User: I have a 65-residue minibinder for a bacterial phosphoesterase HXTX domain-containing protein. How does it sit?

Target: MATSYEADIGHWEDWQKAYRFGIFLILPPDPPLTQVNALRSKHDPRGQSICEAHISLTIPLARPLGEADWSELESIASGVQPFSIRYGPLMNYLPHPGVCLVIQPQNELDRLRGALETASVFEGAPARKYPFSAHMTIAEFISAEQTESLMGELAGVAPKGVFACTGVSYVVPDAGFHFTERRRLELAR

Starting binder: SKLKLDYQDRKNFIIALHLYAMEQGLKFTNEDYEEIKEIYKEPATLEDTLKDMKRAVKIILERKQ

Folding the sequences together gives this model.
């Protein structure tokens, strides 16, 4: 059965419309999954309802994901070796309100993203004007004052650690703009 | 309608700026941003954005010694 996508997205905000056909991102395993989800639920329930704890990886797909596209992506992913992802320390990114966990190493994530983005399903997507650097957001739909307060609250106690990146998740939003995993690419063995 | 895509793009730019600054040994602050915000403008290309990021961080690093 082919992946289904929202047909009527006129009620979405303009930035949301670009995500109609989904994206690829990394879902952390436990324990960071539960730890970060708890913080997201407490401090940014809107952000948590859009998508659970994640590290965004690719640009949005330019078109629906077909089976030939999936096979191409599987071939690309199978050529990438698993690697360790470090999360932390805590960082704000004022003047844009929000708090995230720093994600390293950026070069391994850039290599994985670059490899996946060679896939034909990304052809026709708008040219990237801004760099995309890996991060794991704790809260973004908050005020600048709340950002400063949260940085203080979490100082010294924010989640920090390492996990193995072994795969990449394909996520697609529903009518309410809630992303759920539809499929998973496995990296090389 | 394409102007609304800029929310995510601008967020990603600021995050990238903070991460690049951190890599260069600079803890980027609101005061630093206020000093360089006239350099930040809507870029035509990713290459221009990267040049603007590097220039902004260089200015702040030189000021802080």
């Amino acid at each position: 059965m082919a992946t289904s996508y929202e047909a009527d997205i006129g009620h979405w905000e303009d930035w949301q419309k670009a995500y109609r056909f989904g994206i690829f991102l990394i879902l952390p395993p436990d324990p960071p999954l539960t730890q970060v989800n708890a913080l997201r639920s407490k401090h940014d329930p809107r952000g948590q309802s859009i998508c659970e704890a994640h590290i965004s990886l690719t640009i949005p797909l330019a078109r629906p994901l077909g089976e030939a596209d999936w096979s191409e992506l599987e071939s690309i992913a199978s050529g990438v070796q698993p690697f360790s992802i470090r999360y932390g320390p805590l960082m704000n990114y004022l003047p844009h309100p929000g708090v995230c966990l720093v994600i390293q190493p950026q070069n391994e994530l850039d290599r994985l993203r670059g490899a996946l983005e060679t896939a034909s399903v990304f052809e026709g997507a708008p040219a990237r004007k801004y760099p995309f650097s890996a991060h794991m957001t704790i809260a973004e739909f908050i005020s600048a004052e709340q950002t400063e307060s949260l940085m203080g609250e979490l100082a010294g106690v924010a989640p920090k650690g390492v996990f193995a990146c072994t795969g990449v998740s394909y996520v697609v939003p529903d009518a309410g703009f809630h992303f759920t995993e539809r499929r998973r690419l496995e990296l090389a063995r | 309608s394409k102007l609304k895509l800029d929310y995510q793009d601008r967020k990603n730019f600021i995050i990238a700026l903070h991460l690049y600054a951190m890599e260069q040994g600079l803890k980027f602050t609101n005061e630093d941003y206020e000093e360089i915000k006239e350099i930040y403008k809507e870029p035509a290309t990713l290459e221009d954005t990267l040049k603007d990021m590097k220039r902004a961080v260089k200015i702040i690093l030189e000021r802080k010694q």

Model: Its first helix makes most of the contact. Binder Ile15, His18, Leu19 and Met22 cover a largely nonpolar patch around target Met91, Tyr93 and Val102, while binder Lys11 forms a salt bridge with target Glu140. The other two helices meet the target loops carrying Pro95, Tyr130 and Pro131. All structures and binding outcomes here are computed, not measured.

User: If we swap in L19D, does the binder hold onto the target any differently?

Model: Binder Leu19 rests against target Met91, Val102 and Ser133. The design is predicted to lose some hold, so the parent sequence stays. Aspartate hydrogen-bonds to target Ser133, but that probably cannot repay placing a charge on a greasy patch.

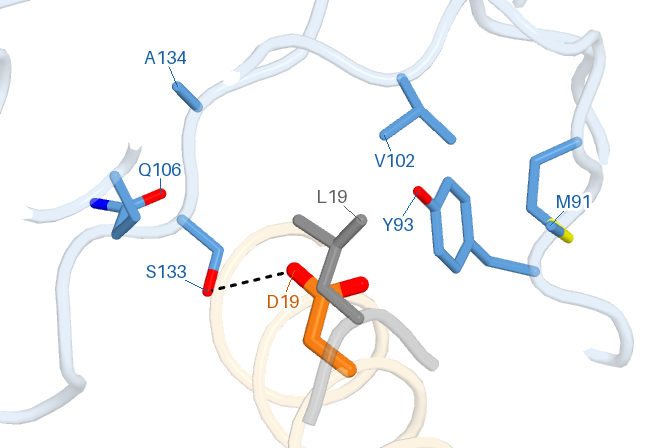
L19D, with the old side chain gray, the new one orange, and target residues including Met91, Val102 and Ser133 blue. Here and below, any dashes link polar atoms that lie close in one sampled model; some don't hold up in repeat predictions, and the text doesn't count them.

User: Thinking about H18L with L19W. Worth it?

Model: Binder His18, next to that leucine, touches target Met91 and Tyr93 and hydrogen-bonds to the backbone of target Asn92 and Leu94. Binding is predicted to fall sharply, so probably not. No reliable pose emerges. Lost hydrogen bonds or crowding by tryptophan could be responsible.

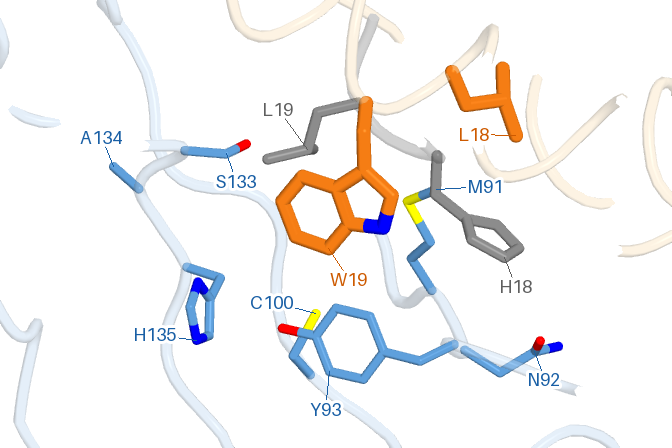
H18L and L19W near target Met91, Asn92, Tyr93 and Ser133.

User: In the computational model, does L50Y tighten or loosen the complex?

Model: Binder Leu50, in the third helix, leans on target Pro131. The change loosens the modelled complex. Tyrosine still reaches that proline, but binder Met53 no longer does, suggesting that the larger ring disturbs its neighbour's fit.

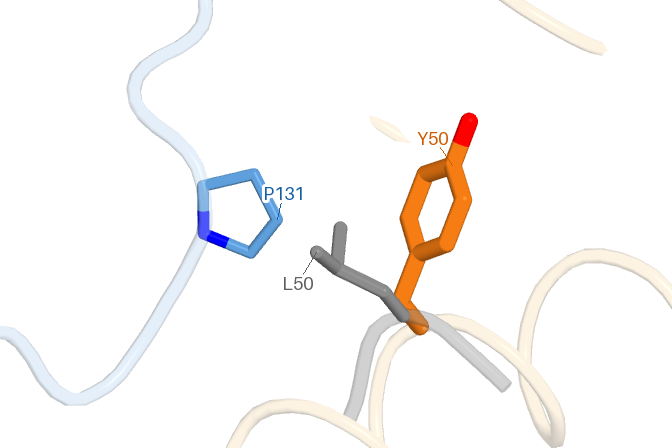
L50Y beside target Pro131.

User: Does L5F strengthen binding?

Model: Leu5, in the binder's opening loop, only grazes target Ala18. Predicted binding strengthens, and L5F joins the parent sequence. Phenylalanine makes no lasting target contact, so the benefit may be indirect: binder Lys11 gains a hydrogen bond to target Thr137, the backbone of binder Asn12 gains one to target Ser133, and binder Ile36 meets target Pro95.

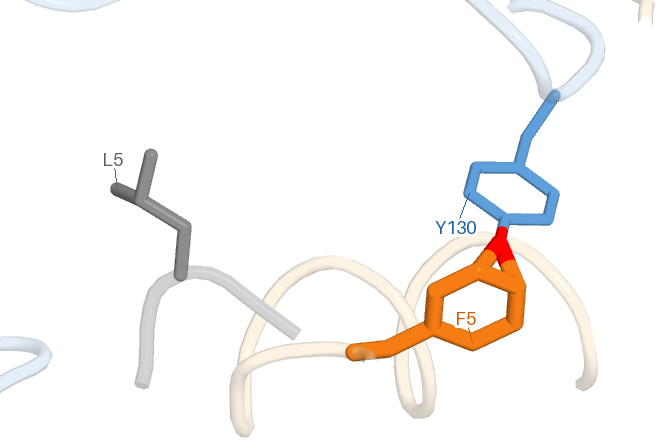
L5F near target Tyr130, with the old binder laid onto the new pose.

User: Will I14M let the binder engage the target more strongly?

Model: Binder Ile14, in the first helix, sits against target Tyr93, Pro95 and His96. The design is expected to engage about as strongly, so the parent sequence stands. Methionine touches the same three residues, apparently doing the same nonpolar job.

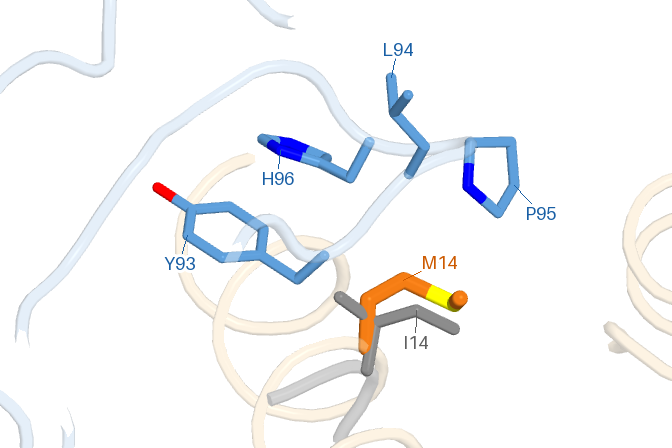
I14M beside target Tyr93, Pro95 and His96.

User: Predict the consequence of H18I with P43L for target engagement.

Model: Binder His18 bonds to the target backbone, and binder Pro43, in the second helix, now touches target Lys129. Engagement is predicted to be much weaker, and the binder cannot be placed with confidence. Isoleucine cannot make histidine's side-chain hydrogen bonds, a plausible cause, though the proline change may contribute.

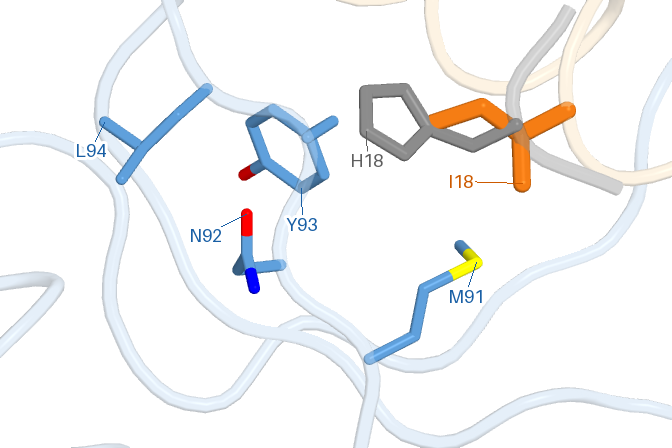
H18I near target Met91, Asn92, Tyr93 and Leu94.

User: If we swap in I15S and A16S, does the hold differ?

Model: In the binder's first helix, Ile15 contacts target Tyr93 and His135, and Ala16 contacts target Pro131. The predicted hold is far weaker. Binder Ser15 trades both ring contacts for a hydrogen bond to target Ser133, while binder Ser16 still meets the proline. Small polar groups probably cover this surface poorly.

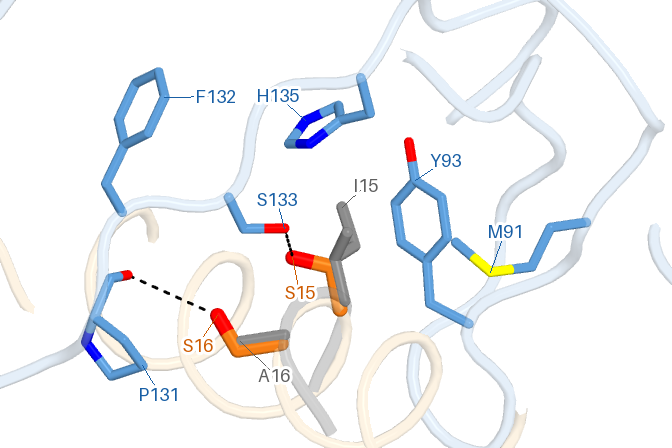
I15S and A16S among target Tyr93, Pro131, Ser133 and His135.

User: Is M22V with L50A worth trying?

Model: Binder Met22 reaches target Met91 and Val102, and binder Leu50 meets target Pro131. A large fall in binding is predicted, so probably not. Neither replacement keeps a steady contact. Both seem too short, although their separate costs are unknown.

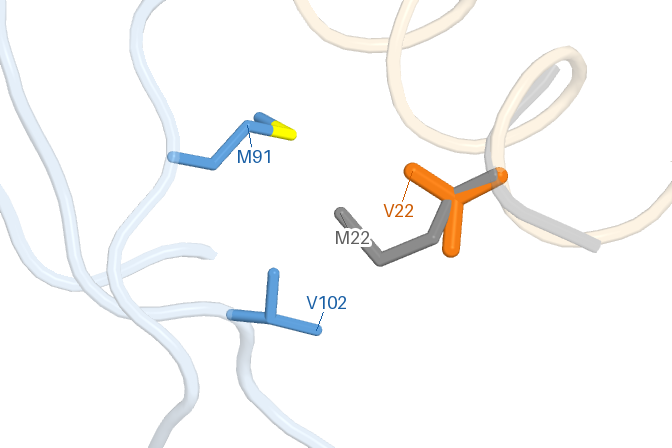
M22V near target Met91 and Val102.

User: Does I15N with P43A tighten or loosen the modelled complex?

Model: Binder Ile15 lies against target Tyr93 and His135, and binder Pro43 against target Lys129. The modelled complex loosens greatly. Alanine loses its contact, while asparagine keeps both rings and hydrogen-bonds to target Ser133 and the backbone of target Ala134. Stripping water from the amide may cost more than those bonds return, but neither change is isolated.

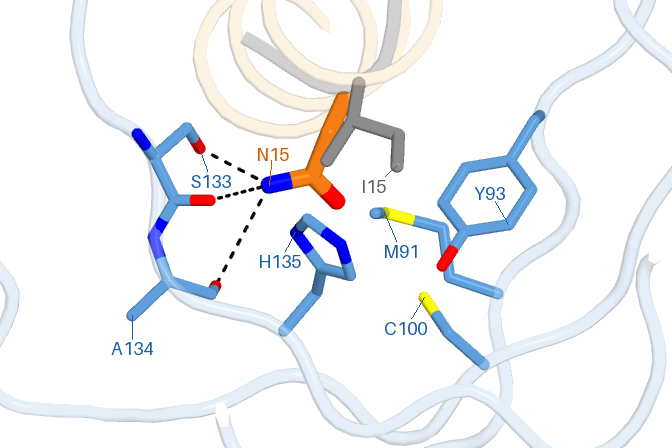
I15N among target Tyr93, Ser133, Ala134 and His135.

User: Do K11F and L19F strengthen binding?

Model: Binder Lys11 touches target Tyr93 and His96 and bonds to target Thr137 and Glu140, while binder Leu19 covers the nonpolar patch. Predicted binding gets much weaker. Binder Phe11 keeps the ring contacts but loses the hydrogen bond and salt bridge, and binder Phe19 extends to target Ala134 and His135. The missing charge, the extra bulk or both may be the cause.

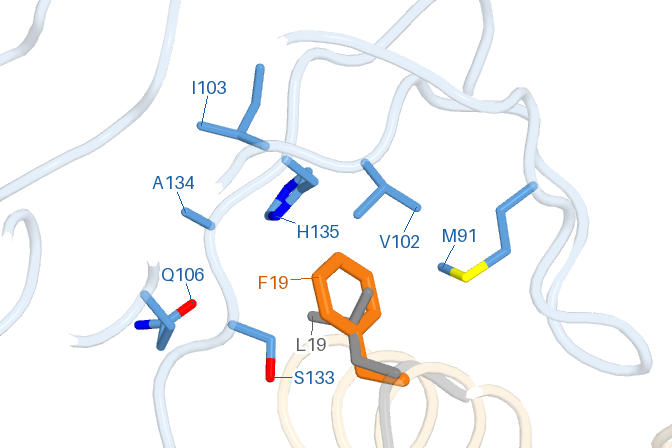
L19F among target Met91, Val102, Ser133, Ala134 and His135.

User: Will R10K with Y33I make the binder engage more strongly?

Model: Binder Arg10 just brushes target His96, and binder Tyr33, in the second helix, covers target Leu94 and Pro95. The design is expected to engage less strongly. Lysine finds no stable contact, isoleucine reaches only the proline, and binder His18 loses its bond to target Asn92. Thinner coverage of this target loop may explain the decline.

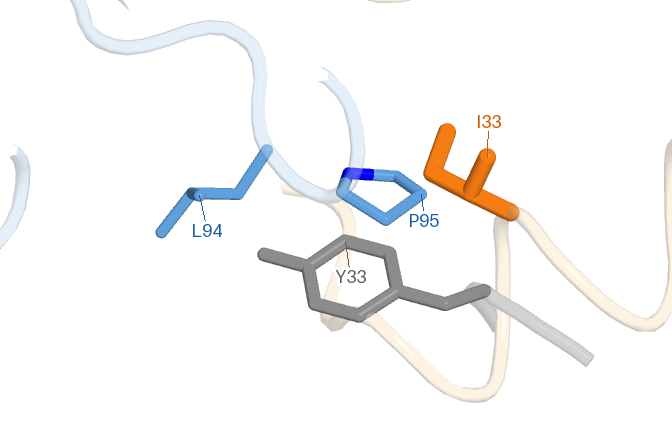
Y33I beside target Leu94 and Pro95, with the old binder laid onto the new pose.

User: Predict the consequence of A16Q with T49I.

Model: Binder Ala16 faces target Pro131. Binder Thr49, in the third helix, touches target Lys129 and Tyr130 and hydrogen-bonds to that lysine's backbone. Much weaker engagement is predicted. Glutamine keeps the proline contact and bonds to target Ser133, but isoleucine loses touch with the target. Either the missing hydroxyl or crowding by glutamine could matter.

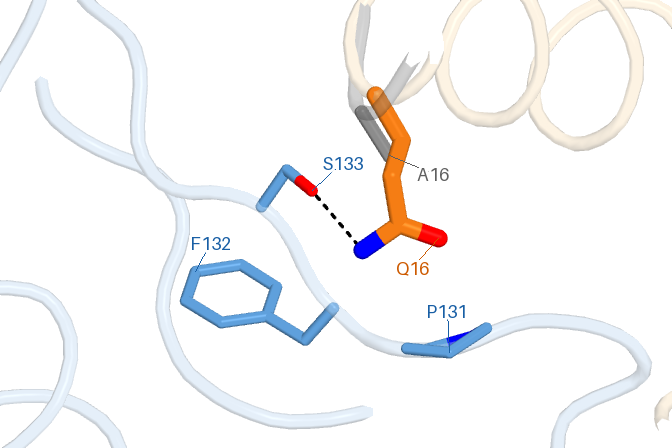
A16Q near target Pro131, Phe132 and Ser133.

User: With Y7W and L50I swapped in, does the binder hold on differently?

Model: Binder Tyr7, in the first helix, touches target Trp15 and His96 and hydrogen-bonds to target Glu140; binder Leu50 meets target Pro131. The predicted hold is about the same, so neither change is kept. Tryptophan retains both ring contacts without the hydrogen bond, and isoleucine skims the proline. Similar chemistry seems tolerated, though opposing effects could cancel.

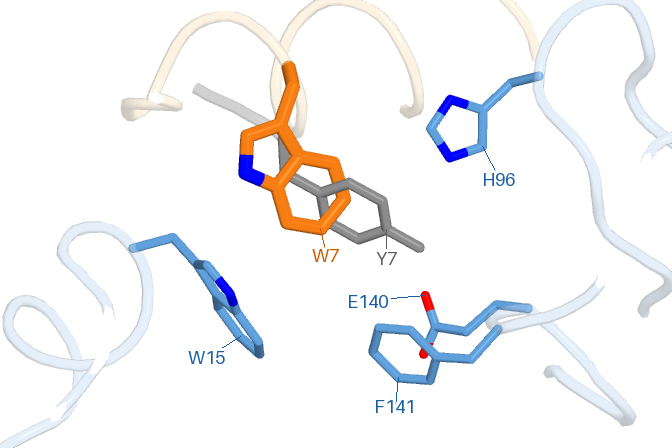
Y7W among target Trp15, His96, Glu140 and Phe141.

User: Thinking about I14M with K37L. Worth it?

Model: Binder Ile14 touches target Tyr93, Pro95 and His96, and binder Lys37, in the second helix, also meets that proline. A gain in binding is predicted, so probably yes, and both join the parent sequence. Methionine contacts target Pro95 and His96, while leucine hardly reaches the proline. Binder Arg10 gains a hydrogen bond to target His96, and binder Asn30 meets target Leu94. Since I14M alone is neutral, K37L appears to make the difference, alone or with methionine, perhaps by resettling the helices around this loop.

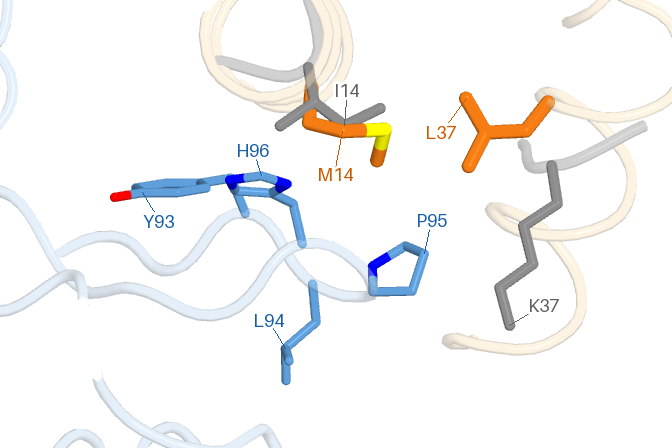
I14M and K37L near target Tyr93, Leu94, Pro95 and His96.

User: In the model, does P43G with I60F tighten or loosen the complex?

Model: Binder Pro43 now only grazes target Lys129, and binder Ile60, in the third helix, has no regular target contact. The modelled complex tightens greatly, and both changes are kept. Neither new residue steadily touches the target, so direct contacts do not explain it. Binder Leu3, Phe5 and the Lys4 backbone now engage target Lys129, which may reflect a shift in the binder's shape from either change.

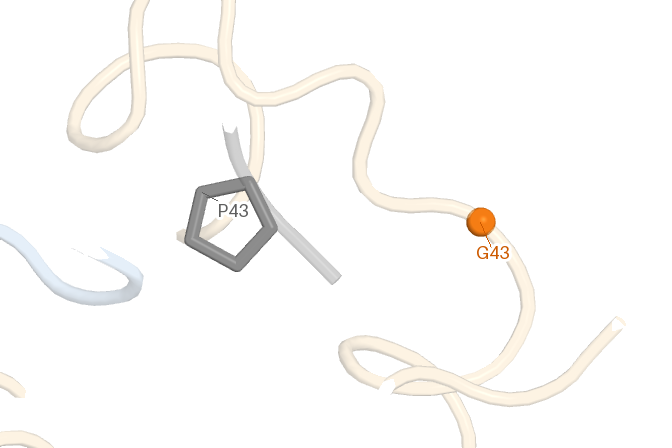
P43G with the old binder laid onto the new pose and no target residue close enough to draw.

User: Which design comes out best overall?

Model: The one carrying L5F, I14M, K37L, P43G and I60F. It has a confidently modelled interface and is predicted to bind far better than the start.

Its sequence: SKLKFDYQDRKNFMIALHLYAMEQGLKFTNEDYEEILEIYKEGATLEDTLKDMKRAVKIFLERKQ

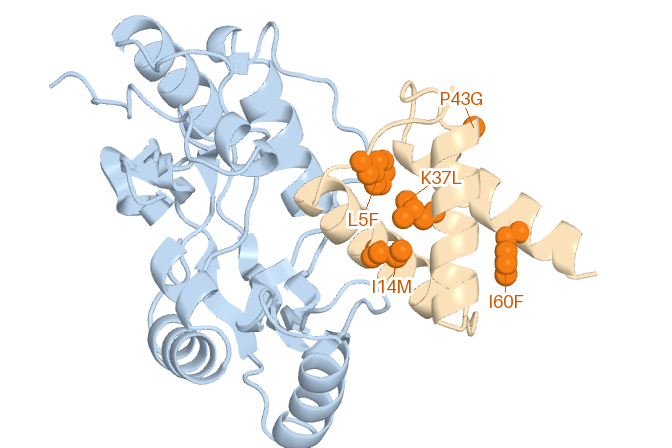
The whole final complex, with the target pale blue, the binder pale orange and the changed side chains as orange spheres.

User: What does this target want from a binder?

Model: The predictions favor preserving the first helix's core contacts: nonpolar binder Ile15, Leu19 and Met22 over target Met91, Tyr93 and Val102, binder His18 bonded to the target backbone, and positive binder Lys11 beside target Glu140. They also favor keeping the binder's small Ala16, hydrogen-bonding Thr49 and aromatic Tyr33 against the target's loops. Most of this evidence comes from paired changes, so individual roles are inferred.

They argue against putting charged or polar groups on the nonpolar patch, even when hydrogen bonds appear, and against tyrosine at binder position 50. The predicted gains come with changes around the edge of the interface or away from it, which leave that core intact and seem to adjust how the binder meets the target's loops.